The chemical problem here is a helical surface that is greasy and acidic at once. Leucines invite a binder to bury oily side chains, but aspartates and glutamates sit among them and want a positive charge or a hydrogen bond. A good binder has to serve both, side by side.

The target is an Hpt domain-containing protein from Psychrobacter, and the binder is a nanobody. Residues are numbered sequentially along each chain as shown, not by an antibody scheme.

Target: MSQTHDQTLTDIVIDYEQFDEMRDLLEDDFQELVSTYIIDSRHRIGLLATAVTENDNVNGFEIAHAIKGASANLGAVQMLELSSKLQEASRANTINQYESTVKQMMAAMDTLEADIQKYLGLS

Starting nanobody: QVKLQESGGGLVQPGESLTLSCAVSVRLRLFQTLGWYRQAPGKQREMVASIDEDGSTNYLDSVKGRFTVSRDNTKNTVKLQMNSLKPEDTAIYYCNAAIFSPLFEKDYWGQGTQVTVSS

Predicted structure:
């Protein structure tokens, strides 16, 4: 039987202290950071799904690492946690066991985009 | 607006040491890379030393073993210890802070501090 809720995913979607500091730092460029993050992360989640299916741990590691770094910069906490898990799975040559984690990332990305739009007043 | 302010430049004799300091007006953890570039008259700006968030460092080959970059996240400062200075090290030294993520890059620069090593 699956033990998926033995692992605690944080309820925190956005670290708003980090998010706001990045917004203040980047000023006019902040919208570009957010939009490119969303577009690139969704694309890379698709590539991760393929890496999981093919047990491609080399590409899985690189893709997860890229999402992890970008998520840390923006303050995307759930995405950071999930990408870190996939990076470690790839290091252990076990990425093919983590299809549910990739699906969690898809859902986390939807939640994140909605929360960003609400916070910035774009909805 | 983010500010990077260098200090510690000056005129020295060959073989002497200087410590450059860069005060950053925001948390250093916002940046993936911090470092130092230099530009001598008539030359292109070149990377001298960099330090990543995980503490990894990179150096220009001609300064390896003589220069050390460090960061203090509590004081929001980046330092460059320059030992065994040579006339070839004469340049304006710039502090740099960079954000890198897929499809996005942004750099911030200080105004520079002059280092002059007598010939």
């Amino acid at each position: 039987m699956s033990q998926t809720h033995d692992q605690t995913l944080t309820d925190i979607v956005i670290d708003y202290e980090q998010f706001d500091e990045m917004r203040d730092l980047l000023e006019d460029d902040f919208q570009e950071l957010v939009s490119t993050y969303i577009i690139d992360s969704r694309h890379r989640i698709g590539l991760l799904a393929t890496a999981v299916t093919e047990n491609d741990n080399v590409n899985g590691f690189e893709i997860a690492h890229a999402i992890k770094g970008a998520s840390a910069n923006l303050g995307a906490v759930q995405m950071l946690e999930l990408s870190s898990k996939l990076q470690e799975a790839s290091r252990a040559n076990t990425i093919n066991q983590y299809e549910s984690t990739v699906k969690q990332m898809m859902a986390a990305m939807d939640t994140l985009e909605a929360d960003i739009q609400k916070y910035l007043g774009l909805s | 607006q983010v500010k990077l302010q260098e200090s510690g430049g000056g005129l020295v004799q060959p073989g002497e040491s200087l410590t450059l300091s860069c005060a950053v007006s925001v948390r250093l953890r916002l940046f993936q890379t911090l470092g130092w570039y230099r530009q001598a008259p008539g030359k292109q700006r070149e990377m001298v030393a960099s330090i990543d968030e995980d503490g990894s460092t990179n150096y220009l080959d001609s300064v390896k073993g003589r220069f050390t970059v460090s960061r203090d996240n509590t004081k929001n400062t980046v330092k460059l210890q320059m030992n065994s200075l040579k006339p070839e090290d004469t340049a304006i030294y710039y502090c740099n802070a960079a954000i890198f993520s897929p499809l996005f890059e942004k750099d911030y620069w200080g105004q520079g501090t002059q280092v002059t090593v007598s010939s």

Everything below is computed, not measured: models built the complexes, and the binding effects were predicted by scoring those modelled interfaces.

At the start, the binder's CDR3 does most of the work. F104 lies against L26, D29, E32 and L33 of the target, K106 forms a salt bridge with D29, I99 covers M22, L25 and L26, and P102 and L103 sit by D40. From CDR1, R27 pairs with E21, while L30 and F31 cover the L25 area. Each trial edits the incumbent, the best design so far.

### Trial 1: F104G/E105R

So, F104G/E105R versus the incumbent: the variant is predicted to bind much weaker. F104 is the binder's aromatic contact with L26, D29, E32 and L33, while E105 touches nothing steadily. With both changed, the model finds no placement it can trust. Glycine has no side chain to cover the leucines, which probably hurts, but the edits aren't separated. The incumbent stays.

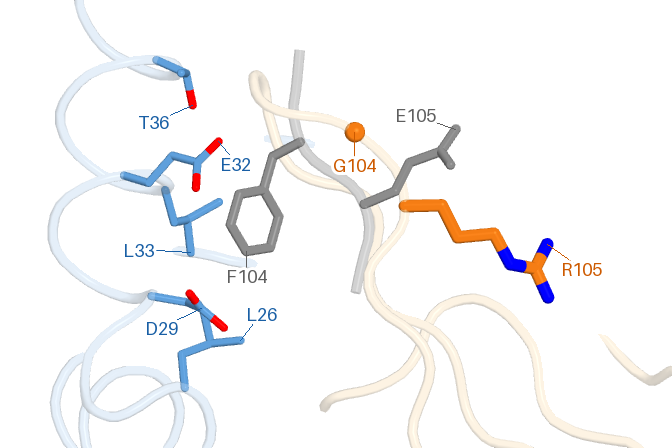
F104G and E105R laid onto the earlier design's pose, near target residues L26, D29, E32, L33 and T36, with the old side chains gray, the new ones orange and the target blue. In every panel, a dashed line is a polar contact in that particular model; the discussion ignores those that don't recur across predictions.

### Trial 2: K106F

Where K106F is made, this binder's predicted affinity slips badly. The incumbent's K106 touches L26 and forms a salt bridge with the target's D29. The model can't place F106 reliably. Phenylalanine is oily enough for L26 but has no charge to offer D29, a likely reason for the drop. K106 stays.

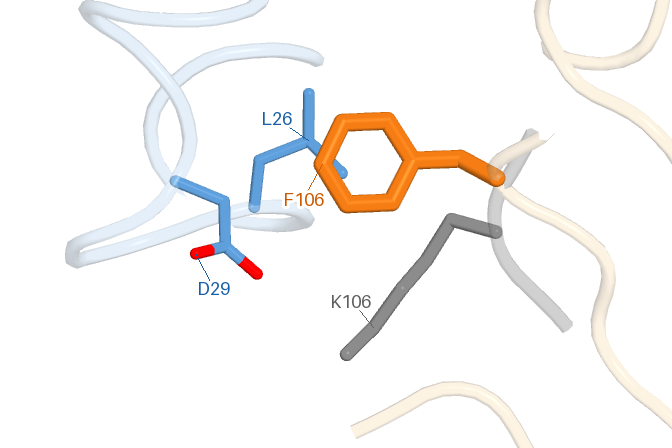
K106F near target residues L26 and D29.

### Trial 3: Q32K/S101R

The predicted binding outcome for Q32K/S101R, with the incumbent as the point of comparison, is a large loss. Q32, in CDR1, only grazes the target's N73, and S101, in CDR3, has no steady contact. Neither new side chain gets a dependable position, so the contacts don't explain the result. Both edits are dropped.

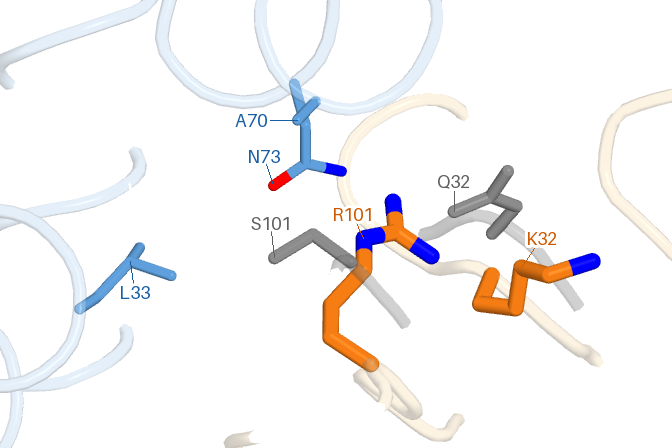
S101R and Q32K near target residues L33, A70 and N73.

### Trial 4: F100M/L103F/F104I/K106N

When introduced into this binder, F100M/L103F/F104I/K106N is predicted to impair binding severely. Before the edits, F100 brushes N73, L103 sits on T36 and D40, F104 covers the L26/L33 area, and K106 pairs with D29. Afterwards none of the four is placed with confidence. Losing the aromatic ring at 104 and the charge at 106 may both contribute, but nothing here isolates either. The incumbent stands.

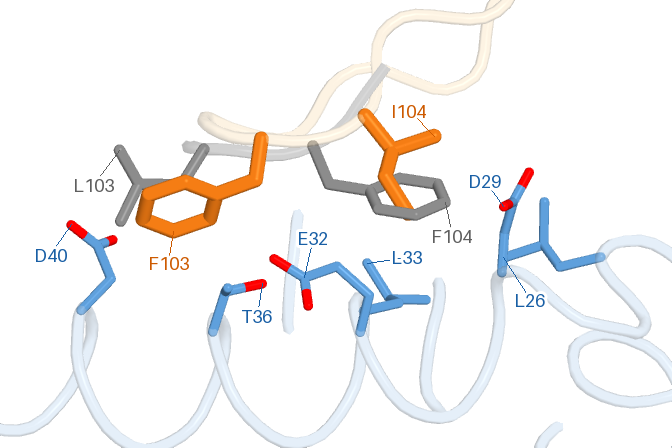
F104I and L103F near target residues L26, D29, E32, L33, T36 and D40.

### Trial 5: K106E

As far as predicted binding goes, K106E is detrimental, plainly though not drastically. It puts a negative charge where K106 had been bridging to the target's D29. The model gives no reliable pose for E106, but like charges repel, and that is the probable trouble. K106 stays.

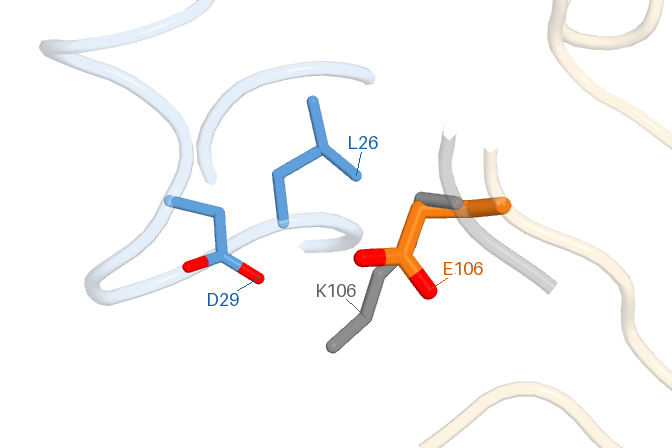
K106E near target residues L26 and D29.

### Trial 6: L103M

In the event of L103M, affinity for the target will probably stay put. L103 rests on the target's T36 and D40; M103 keeps D40 and loses T36. Both side chains are oily and similar in size, which may be why the swap matters so little. With no gain predicted, L103 stays in the incumbent.

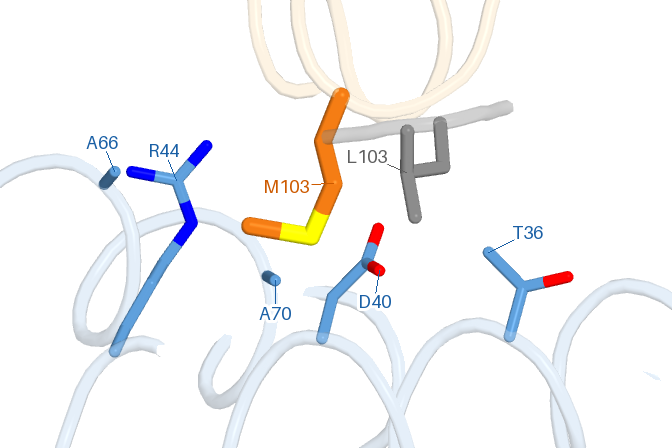
L103M near target residues T36, D40, R44, A66 and A70.

### Trial 7: P102G

So, P102G versus the incumbent: the variant is predicted to bind tighter. P102 sits against the target's D40, and G102 only grazes it. Next door, L103 loosens its hold on T36 while F104 picks T36 up. Glycine is small and flexible, so it may let F104 settle better. P102G is carried forward.

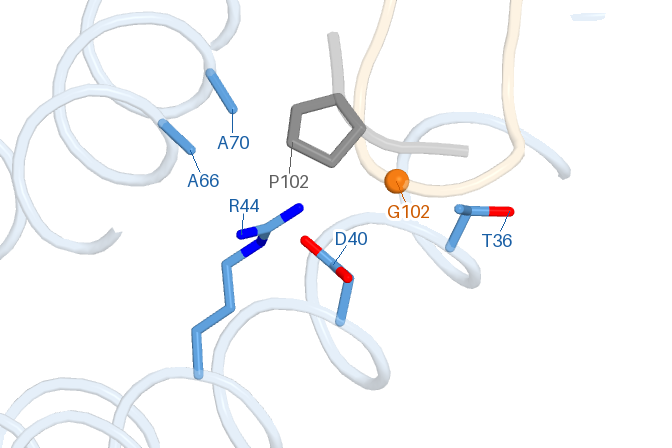
P102G near target residues T36, D40, R44, A66 and A70.

### Trial 8: R27N/G102Y/L103M/K106L

Where R27N/G102Y/L103M/K106L is made, this binder's predicted affinity slips a long way. N27 gives up R27's salt bridge with the target's E21, though the binder's R29 takes over that role. Y102 merely skims R44 and A66, and M103 regains T36. L106 still covers L26 but can't pair with D29, while F31, I99 and F104 each lose a leucine contact. The uncompensated charge at D29 is a plausible culprit, not a proven one. All four are dropped.

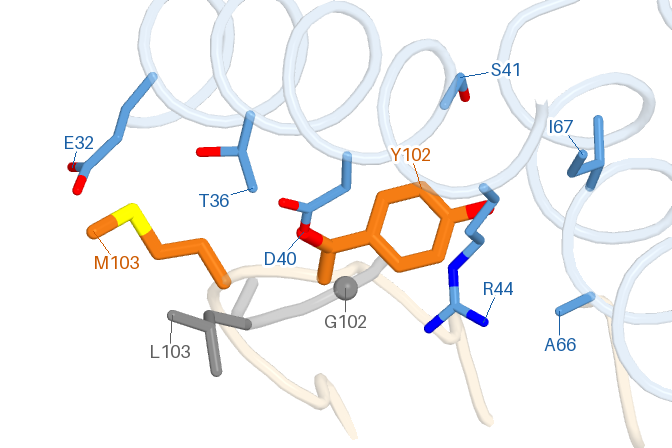
G102Y and L103M near target residues E32, T36, D40, S41, R44, A66 and I67.

### Trial 9: R27N/L30M/L103Y/K106N

The predicted binding outcome for R27N/L30M/L103Y/K106N, with the incumbent as the point of comparison, is a large loss. R27 and K106 supply salt bridges to the target's E21 and D29, L30 covers E21, M22 and L25, and L103 just brushes T36. None of the replacements is confidently placed. Removing two positive charges from an acidic site probably hurts, though the four edits can't be told apart. The incumbent stays.

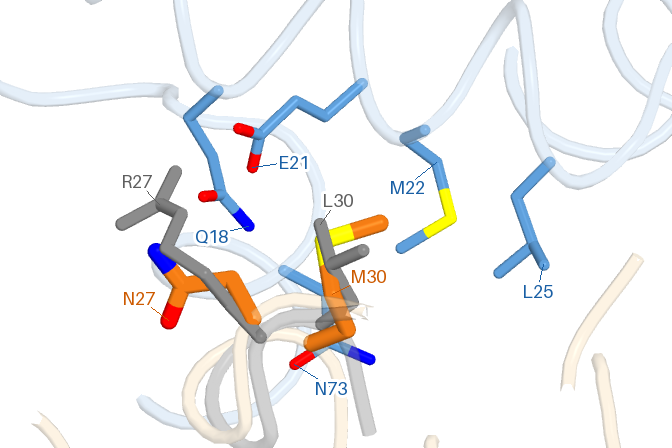
L30M and R27N near target residues Q18, E21, M22, L25 and N73.

### Trial 10: T33L/I99V/S101N/L103S

When introduced into this binder, T33L/I99V/S101N/L103S is predicted to improve binding. N101 now covers the target's L33 and A70 and hydrogen-bonds to N73 and the backbone of A70, where S101 made only light contacts. S103 hydrogen-bonds to D40. V99 keeps M22 but loses L25 and L26, and position 33 touches nothing steadily either way. The new polar contacts probably help, but credit belongs to the set. All four are carried forward.

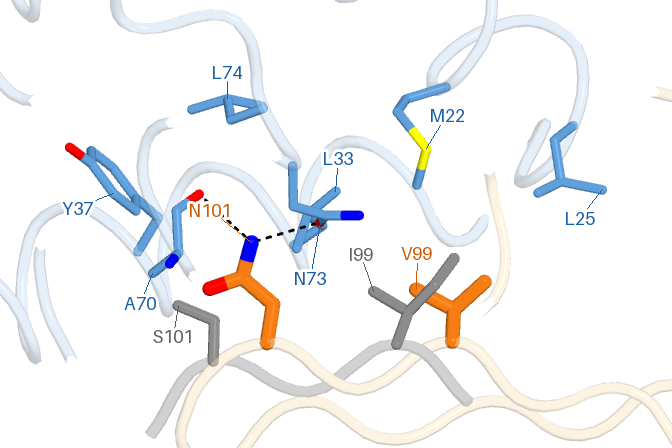
S101N and I99V near target residues M22, L25, L33, Y37, A70, N73 and L74.

### Trial 11: V26I/F31Y/F104Y/K106S

As far as predicted binding goes, V26I/F31Y/F104Y/K106S is strongly detrimental. V26 and F31 sit by the target's L25, F104 covers L26, L33 and T36 among others, and K106 bridges to D29. The model commits to no position for any replacement. Serine carries no charge for D29, which may be part of it; the rest can't be untangled. The incumbent stays.

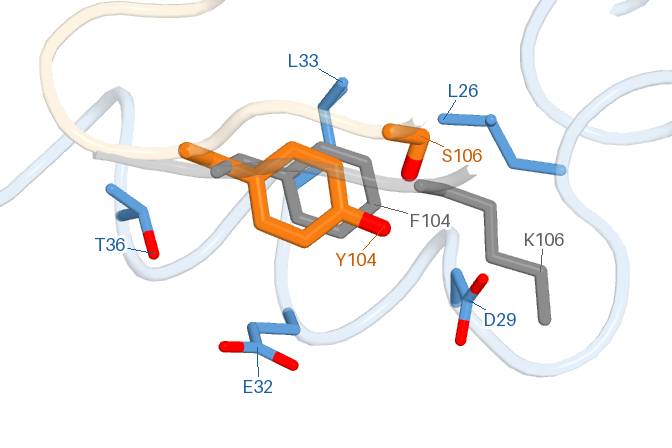
F104Y and K106S near target residues L26, D29, E32, L33 and T36.

### Trial 12: F104L

In the event of F104L, affinity for the target will probably decrease sharply. L104 still reaches the target's L26, D29, E32 and L33 but loses T36. Elsewhere, N101 lets go of A70, and V99 trades M22 for L26. Leucine is oily but smaller and not aromatic, so it probably fills this spot less well. F104 stays.

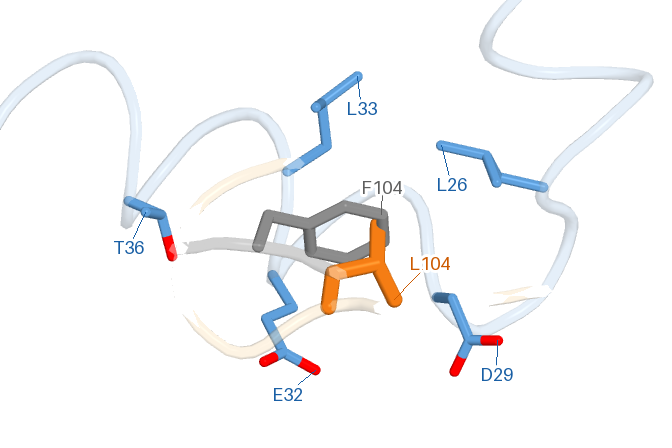
F104L near target residues L26, D29, E32, L33 and T36.

### Trial 13: L30I/F31K/F100W/S103E

So, L30I/F31K/F100W/S103E versus the incumbent: the variant is predicted to bind much weaker. The whole pose shifts. I30 loses the target's E21 and L25, K31 swaps L25 for a graze of N73, and W100 finds no steady partner. E103 keeps hydrogen bonds to D40 but brings a negative charge close to it, a likely strain. R27 loses E21, though R29 picks it up. None of the edits is kept.

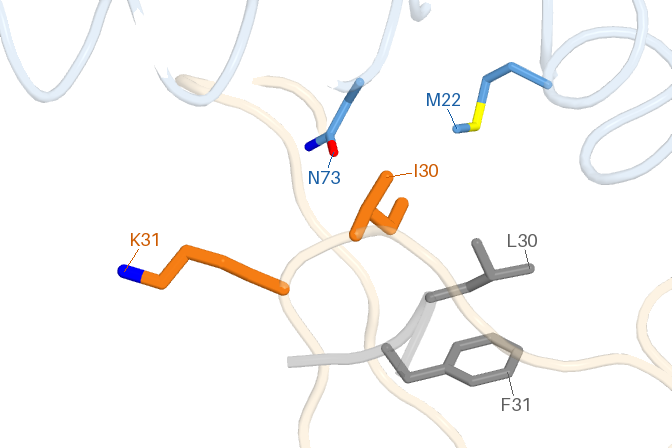
L30I and F31K near target residues M22 and N73, with the old binder laid onto the new pose.

### Trial 14: S56N/F100V

Where S56N/F100V is made, this binder's predicted affinity climbs. N56, in CDR2, touches the target no more than S56 did, and V100 gives up F100's faint contact with N73. The one gain is indirect: V99 now reaches L26. That hardly accounts for the improvement, so the cause stays open. Both edits are carried forward.

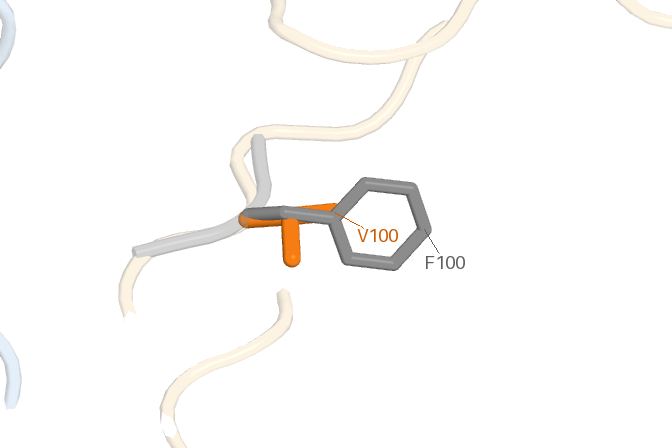
F100V, with no target residue close enough to be drawn.

### Trial 15: Q32R/Y108F

The predicted binding outcome for Q32R/Y108F, with the incumbent as the point of comparison, is a wash. F108 loses Y108's hydrogen bond to the backbone of the target's L25 but keeps L25 covered and adds L26. R32 has no steady contact, while L30's backbone gains a hydrogen bond to N73. The extra oily contact may offset the lost hydrogen bond. Neither edit is adopted.

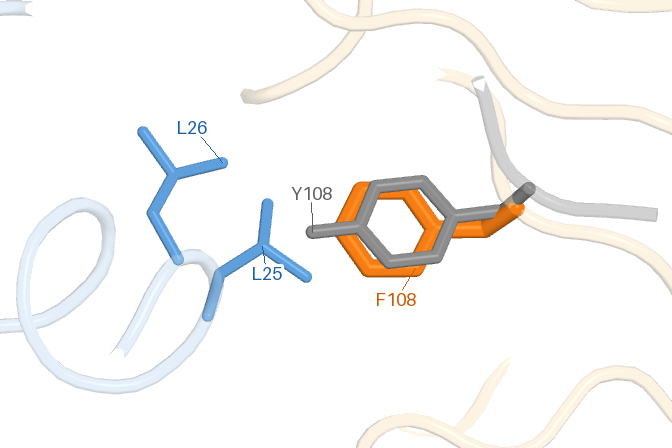
Y108F near target residues L25 and L26.

### Where the design ends up

The best design is the incumbent from trial 14, carrying S56N, T33L, I99V, F100V, S101N, P102G and L103S. It is predicted to bind far better than the start, through an interface the model is confident about.

Final nanobody: QVKLQESGGGLVQPGESLTLSCAVSVRLRLFQLLGWYRQAPGKQREMVASIDEDGNTNYLDSVKGRFTVSRDNTKNTVKLQMNSLKPEDTAIYYCNAAVVNGSFEKDYWGQGTQVTVSS

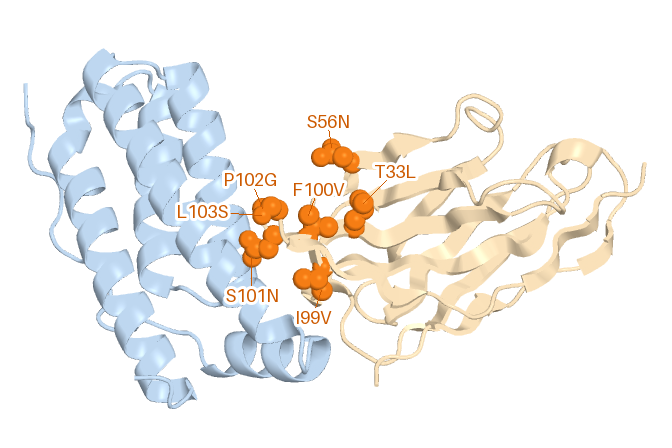
The whole final complex, with the target pale blue, the binder pale orange and the side chains that differ from the start shown as orange spheres.

### What this target wants from a binder

The predictions favor a large aromatic at 104, over L26, L33 and T36. Leucine alone there costs a lot, and glycine, isoleucine and tyrosine appear only in losing sets. They also favor lysine at 106, facing D29: phenylalanine and glutamate each fail alone, and every set that removes the lysine loses. Arginine was never tried.

Position 102 does better with glycine than proline. Around it, the evidence comes from sets: asparagine at 101, for L33, A70 and N73, and serine at 103, for D40, arrive together in a gain. Position 103 also tolerates leucine or methionine, but a glutamate near D40 looks risky.

Toward L25, an aromatic at 108 seems to be enough, with or without the hydroxyl. L30 and F31 cover the same area and R27 answers E21; changes to these three appear only in losing sets, so keeping them is the cautious choice. Above all, avoid adding negative charge beside D29 or D40, or leaving D29 without a positive partner.